Minibinder variants against GTP cyclohydrolase 1

The target is GTP cyclohydrolase 1 from Fusobacterium nucleatum subsp. nucleatum: MEEKMDSKRIENAFFEVIEALGDVEYKEELKDTPKRIADSYKEIFYGIDIDPKEVLTKTFEVNSNELIMEKNMDFYSMCEHHFLPFFGTVCIAYVPNKKIFGFGDILKLIEILSRRPQLQERLTEEIAKYIYEILNCQGVYVVVEAKHLCVTMRGQKKENTKILTTSAKGVFETDSNKKLEVLTLLK

The starting binder has 88 residues: GGAADSAMAGFLRVLRSTLDEYLEDEDEDDEDVRAFRADSEELMASMRREFEASVASSSPAAAMLAWQTIQIEGAFAFHRRAQAFRRR

Predicted complex (target, then binder):
């Protein structure tokens, strides 16, 4: 798949933003800002054009039904409402049904889904959905914990809030003891 | 202005808190730990200096745009450093 992002067009758009602000002095101070933003967007949004199924191609057969847990997988993403970062960690627990992913594929899935304009809730649900559907596993439970850099929430300056979101598929949808097992192991 | 200054202080507190979380169970005499702390503290100081320079020579609106740019770049720069530290 070919990348659709037009970095020069993004740079020019932010030049227009600066022009619209109308202050000659700060235009000079911000002359490099359009390129800095465009360069950052290459890293932040490269996942937009990548189909996650294209990176989840390596599976291995297993006979165990035991829970597998991968935790402390860092992510960072951009909130679609204000284009400000949010970041934190992902934990994925799943009960296999004859197949597991290679470790690197799970990390890449998280990265590709994160490198898009996102909501934490949607990111959490999408990770769970792709794992569950591709592996056809007995269940998956995803926990995402993140800090958000939104500075417009009622002007509160002391907010050091972590937001936790979860998504459960399969056996984790109805078995609260399995969910609790995951949350306990996260400690 | 005032809103930009408050947002900068809040953001830097979030990064500081996050740095402390990464280092919570680490040996402060470890050279890699000290390097990561020093690099992260320099990143935060550099962000503050860049923002303060922008405020000194810019209108309030320009300072806010500069701060948004610094915030985005800084968050991702910090997380690249943190990821490398965790994988060492």
């Amino acid at each position: 798949m070919e990348e659709k992002m037009d970095s020069k067009r993004i740079e020019n758009a932010f030049f227009e933003v600066i022009e619209a602000l109308g202050d000659v002095e700060y235009k000079e101070e911000l002359k490099d800002t359009p390129k800095r933003i465009a360069d950052s967007y290459k890293e932040i949004f490269y996942g937009i054009d990548i189909d996650p199924k294209e990176v989840l191609t390596k599976t291995f057969e297993v006979n165990s039904n035991e829970l597998i847990m991968e935790k402390n997988m860092d992510f960072y993403s951009m909130c679609e409402h204000h284009f400000l970062p949010f970041f934190g960690t992902v934990c994925i627990a799943y009960v296999p049904n004859k197949k597991i992913f290679g470790f690197g594929d799970i990390l890449k899935l998280i990265e590709i889904l994160s490198r898009r304009p996102q909501l934490q809730e949607r990111l959490t649900e999408e990770i769970a959905k792709y794992i569950y559907e591709i592996l056809n596993c007995q269940g998956v439970y995803v926990v995402v914990e993140a800090k958000h850099l939104c500075v417009t929430m009622r002007g509160q300056k002391k907010e050091n809030t972590k937001i936790l979101t979860t998504s459960a598929k399969g056996v984790f949808e109805t078995d609260s003891n399995k969910k609790l097992e995951v949350l306990t192991l996260l400690k | 202005g005032g809103a930009a200054d408050s947002a900068m202080a809040g953001f830097l507190r979030v990064l500081r808190s996050t740095l402390d979380e990464y280092l919570e169970d680490e040996d402060e005499d470890d050279e890699d730990v000290r390097a990561f702390r020093a690099d992260s503290e320099e990143l935060m100081a550099s962000m503050r200096r860049e923002f303060e320079a922008s405020v000194a020579s810019s209108s309030p609106a320009a300072a806010m745009l500069a701060w948004q740019t610094i915030q985005i770049e800084g968050a991702f720069a910090f997380h690249r450093r943190a990821q490398a530290f965790r994988r060492r």

The site on the target combines strand residues, including Y76, M78, L84, P85 and F87, with helix residues such as Y26, I44, L149 and M153. Charged side chains, among them R36, D74 and K147, accompany this largely nonpolar set. All structures and binding outcomes described here are computed predictions, and none has been measured.

Q: What does S6E/A82K do to the starting binder?

A: The pair is predicted to be strongly advantageous. The start has no reliable placement on the target, whereas this design settles into one. E6 in binder helix 1 forms a salt bridge with target K157, while K82 in helix 3 only grazes target D74 and F87. Neither mutation is tested alone, so the credit cannot be divided. This design becomes the current lead.

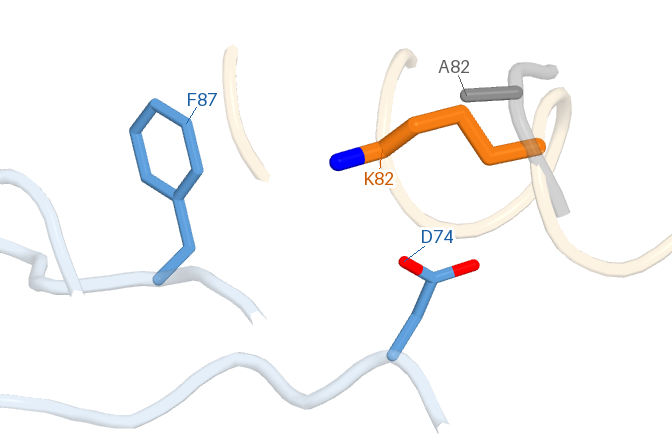
A82K beside target D74 and F87, with the old side chain gray, the new one orange and target residues blue. Only one of the repeated predictions is pictured each time, with dashes for its possible hydrogen bonds; the text goes by what most predictions agree on, which may be fewer bonds.

Q: How does F76I, in helix 3, fare?

A: It is predicted to be damaging, and is dropped. Binder F76 rests against target E43, I44, Y76 and R115. Isoleucine keeps all but R115, and nearby binder I72 and A75 lose their contacts with target Y76. Its branching close to the backbone may disturb how this stretch of helix sits.

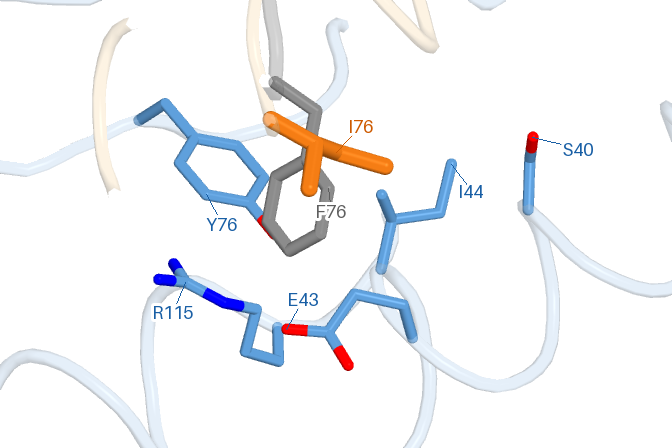
F76I with target S40, E43, I44, Y76 and R115.

Q: What about T69G/I72Y, in the same helix?

A: The pair is predicted to be tolerated, and the current lead stays. Glycine only skims target R36, where threonine packed. Tyrosine gives up target P85 and a backbone hydrogen bond to target Y76, but reaches target I37, Y41 and I44 and bonds to the F83 backbone. Gains and losses may cancel.

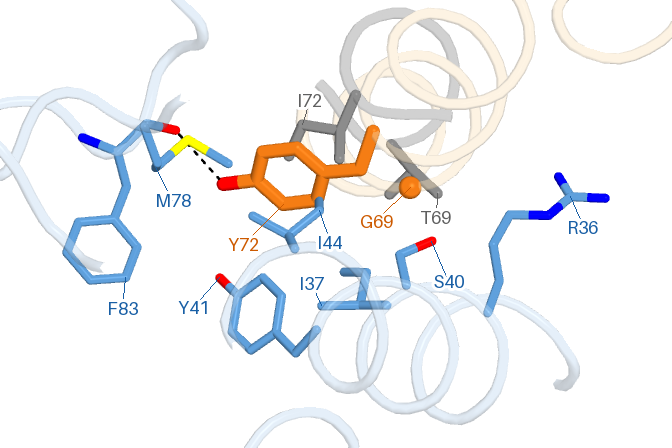
T69G/I72Y with target R36, I37, Y41, I44, M78 and F83.

Q: What follows from R86E, near the binder's C-terminus?

A: This is predicted to be severely damaging. Binder R86 forms a salt bridge with target D74 and a hydrogen bond to the backbone of target N72. Glutamate would lose both and probably repel D74, and no dependable complex emerges. Arginine stays.

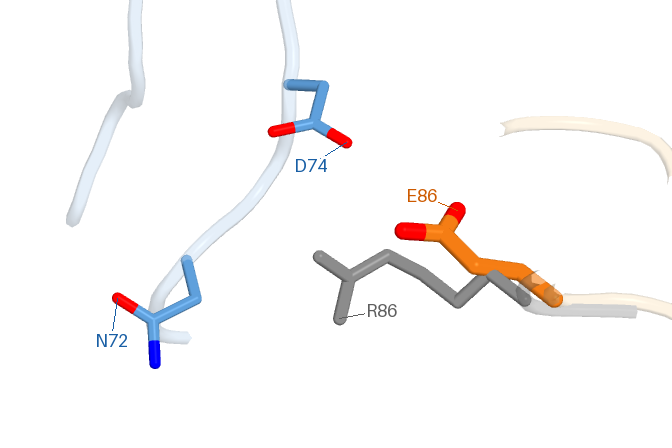
R86E with target N72 and D74.

Q: Does A9E, in helix 1, make a difference?

A: It is predicted to be neutral, and is not carried forward. Neither side chain touches the target consistently, which probably explains why the added charge matters so little.

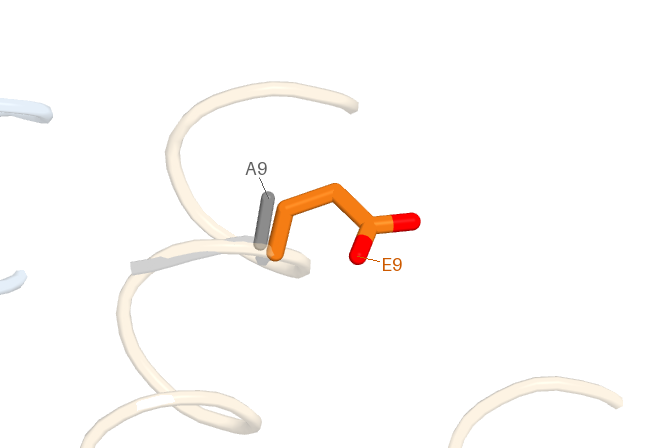
A9E, with no target residue close enough to draw.

Q: How does helix 1 take F11R?

A: The mutation is predicted to be highly damaging, and is set aside. Binder F11 lies against target L149, and with arginine the binder can no longer be placed with confidence. A long, charged side chain seems ill suited to this nonpolar neighbor.

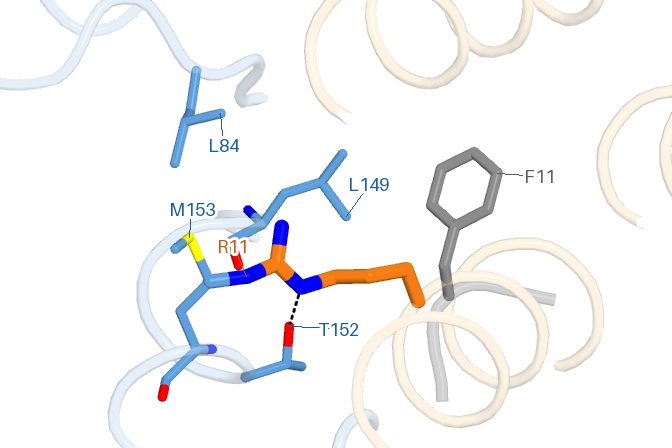
F11R with target L84, L149, T152 and M153.

Q: What happens with A62L, early in helix 3?

A: Severe damage is predicted, so alanine remains. Binder A62 nestles against target Y26 and L30, and the leucine design finds no well-defined binding position. Although leucine is also nonpolar, there is probably too little room for it.

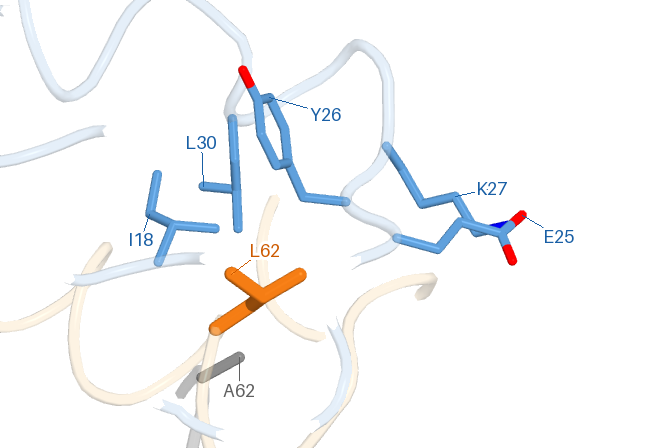
A62L with target I18, E25, Y26, K27 and L30.

Q: And S59Y, in the loop before helix 3?

A: It is predicted to be damaging, and is not kept. Serine just brushes target Y26, whereas tyrosine lies against target D23, E25 and Y26 and hydrogen bonds to E25. Far away, binder R86 loses its packing with target N72, but the contacts do not clearly explain the result.

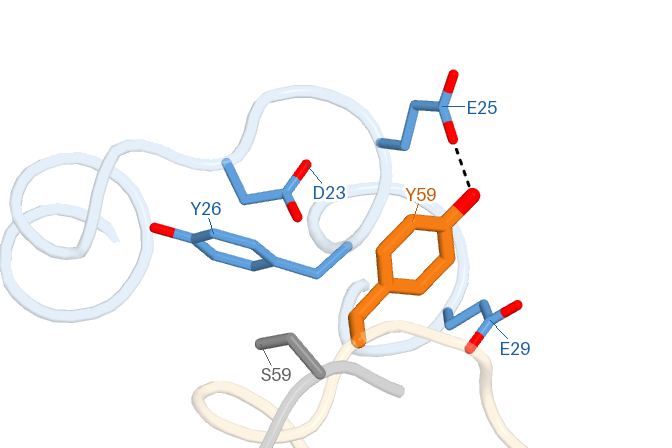
S59Y with target D23, E25, Y26 and E29.

Q: What does F11T do?

A: It is predicted to be strongly advantageous. Threonine retains the contact with target L149 and adds a hydrogen bond to target T152. Binder V14, T18 and W67 also gain packing against target L149, F87 and L84, respectively. The smaller side chain may let the helices settle closer while supplying a useful hydroxyl. F11T joins the current lead.

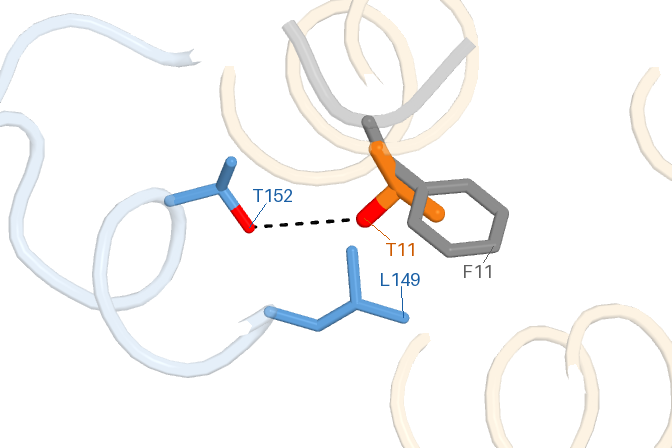
F11T with target L149 and T152.

Q: How does V14F, a helical turn further on, compare?

A: This design is predicted to be very damaging, and valine stays. Binder V14 fits against target K147, L149 and E159. Phenylalanine trades E159 for target F87 and T152, while binder Q68 and Q71 lose their packing with target L84 and L149. The ring may wedge helix 3 away from the surface.

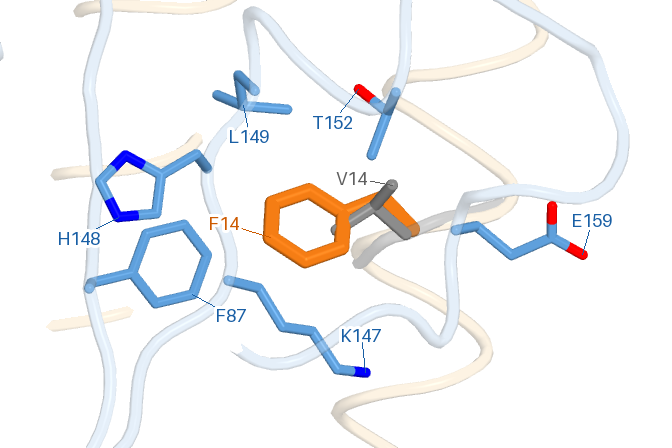
V14F with target F87, K147, L149, T152 and E159.

Q: What comes of A7S, also in helix 1?

A: It is predicted to be tolerated, without being adopted. Alanine hardly reaches target T152, while serine sits against target M153. Changes elsewhere run both ways, including loss of the hydrogen bond from binder S59 to target Y26.

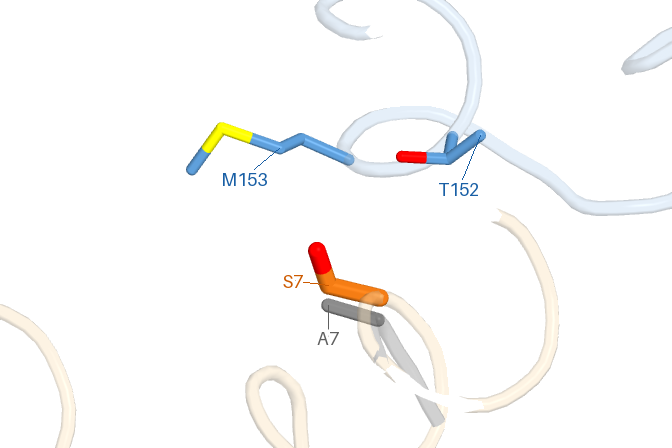
A7S with target T152 and M153.

Q: What is the effect of Q71T, in helix 3?

A: The mutation is predicted to be advantageous, and enters the current lead. Glutamine touches target L84, P85 and L149, and threonine keeps only L149. Binder T11 loses its packing with that leucine, but binder Q68 gains a hydrogen bond to the target F83 backbone. A shorter side chain may allow a better local fit.

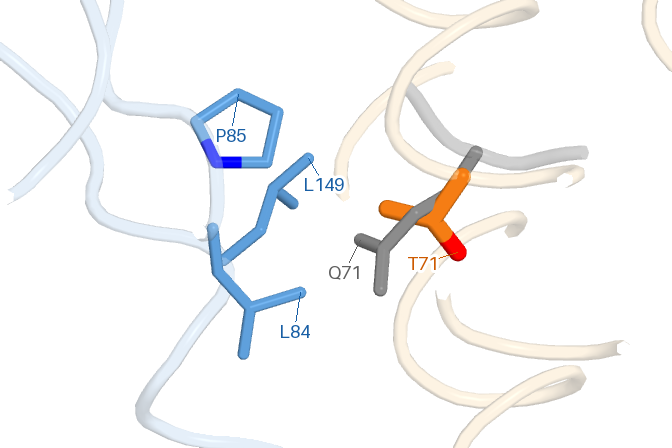
Q71T with target L84, P85 and L149.

Q: Does Q83D, late in helix 3, change anything?

A: It is predicted to be neutral, and is left out. Glutamine makes only glancing contact with target E111, as aspartate does with target D74. This position appears peripheral.

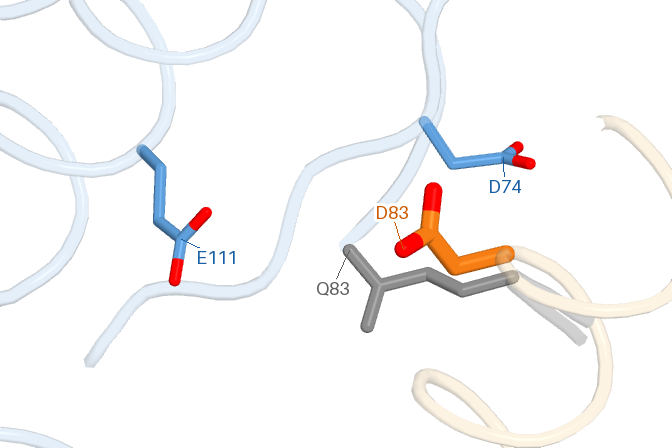
Q83D with target D74 and E111.

Q: How does I72A/F76E perform?

A: The combination is predicted to be tolerated, leaving the current lead in place. Binder A72 loses target P85 but keeps M78 and the backbone hydrogen bond to target Y76. Binder E76 gives up target I44 and forms a salt bridge with target R115, a gain perhaps offset by the like charge of target E43 nearby.

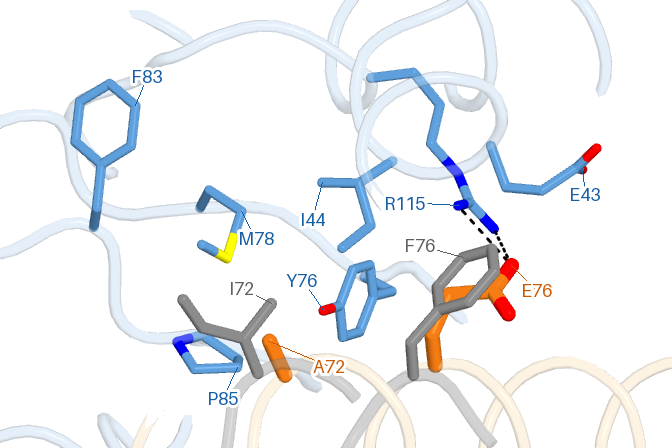
I72A/F76E with target E43, I44, Y76, M78, P85 and R115.

Q: And I72A alone?

A: It too is predicted to be tolerated, and is not retained. Alanine again loses target P85 while preserving the contact with target M78 and the bond to target Y76. That bond uses the binder's backbone, which may be why trimming the side chain costs little.

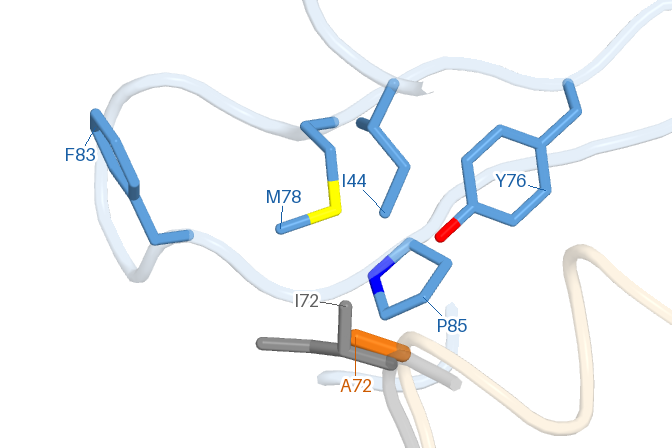
I72A with target I44, Y76, M78, F83 and P85.

Q: What does D32E/I72N bring?

A: The pair is predicted to be neutral, so the current lead stands. Binder position 32, in helix 2, has no lasting target contact either way. Asparagine preserves the contacts of isoleucine and adds a hydrogen bond to the target F83 backbone, which may only repay the cost of burying a polar group.

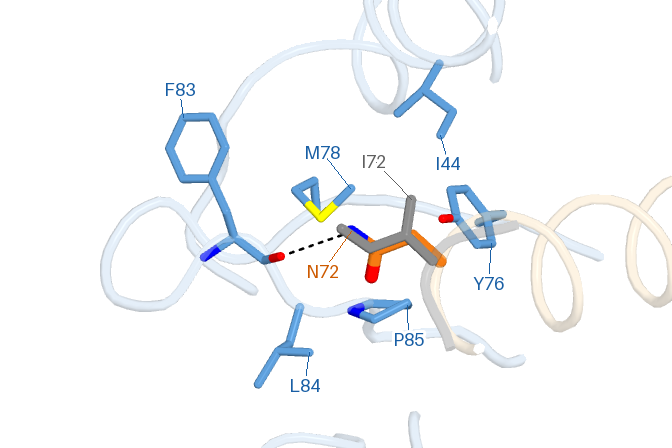
I72N with target Y76, M78, F83 and P85.

Q: What about V14Y/E73W, in helices 1 and 3?

A: Together they are predicted to be severely damaging, and neither is kept. Tyrosine extends the contacts of valine to target V151, T152 and K158, hydrogen bonding to the K158 backbone. Tryptophan forfeits the salt bridge from binder E73 to target R36 and scarcely meets that residue. Crowding at 14, the lost charge pair, or both could be responsible.

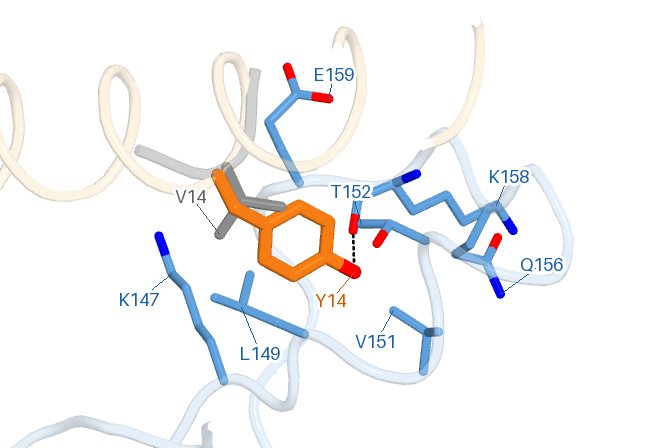
V14Y with target K147, L149, V151, T152, K158 and E159.

Q: How does F76L fare?

A: It is predicted to be tolerated, and phenylalanine stays. Leucine keeps target E43, I44 and Y76 and loses R115, just as isoleucine does in an earlier background. This suggests that side-chain shape or helix preference, more than the missing R115 contact, accounts for the cost of F76I.

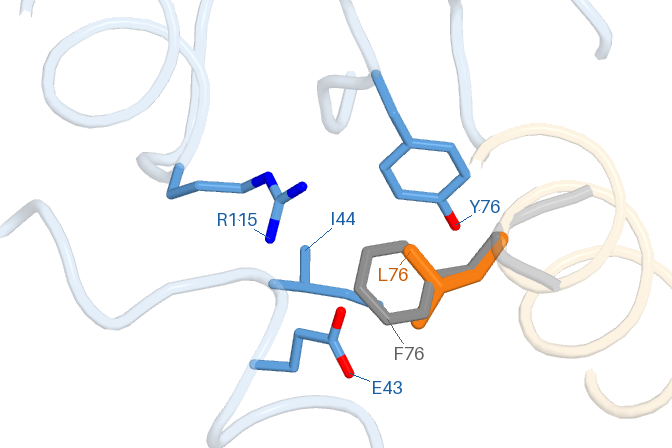
F76L with target E43, I44, Y76 and R115.

The best design overall carries S6E/F11T/Q71T/A82K and is predicted to bind far better than the start: GGAADEAMAGTLRVLRSTLDEYLEDEDEDDEDVRAFRADSEELMASMRREFEASVASSSPAAAMLAWQTITIEGAFAFHRRKQAFRRR

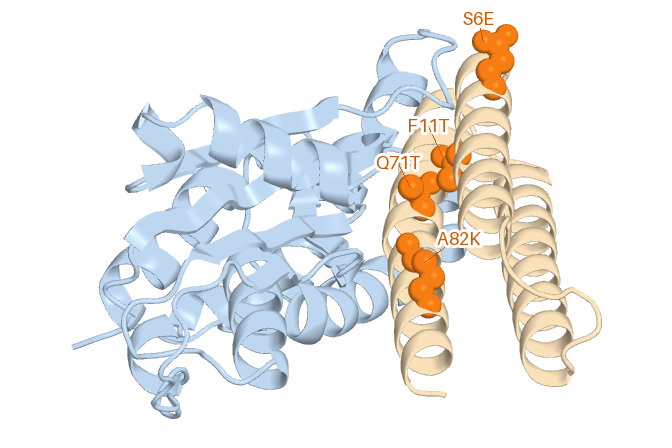
The whole final complex, with the target pale blue, the binder pale orange and side chains that differ from the start as orange spheres.

The predictions favor a binder whose helix 3 covers the target's nonpolar surface, with binder W67 against target L84 and M153, binder I72 against target M78 and P85, and binder A75, F76 and H79 around target Y76. Salt bridges complete the interface: binder R86 with target D74, binder E50 and E73 with target R36, binder E21 with target K147 and K162, and binder R13 with target E159.

On the binder, they favor compact side chains at several contact points: threonine at 11 and 71, valine at 14, serine at 59 and alanine at 62. E6 and K82 are supported as a pair. Position 72 accepts small or polar residues, and 76 accepts phenylalanine or leucine, or glutamate alongside I72A. The changes to avoid are arginine at 11, aromatic rings at 14 or 59, leucine at 62, isoleucine at 76 and charge reversal at 86.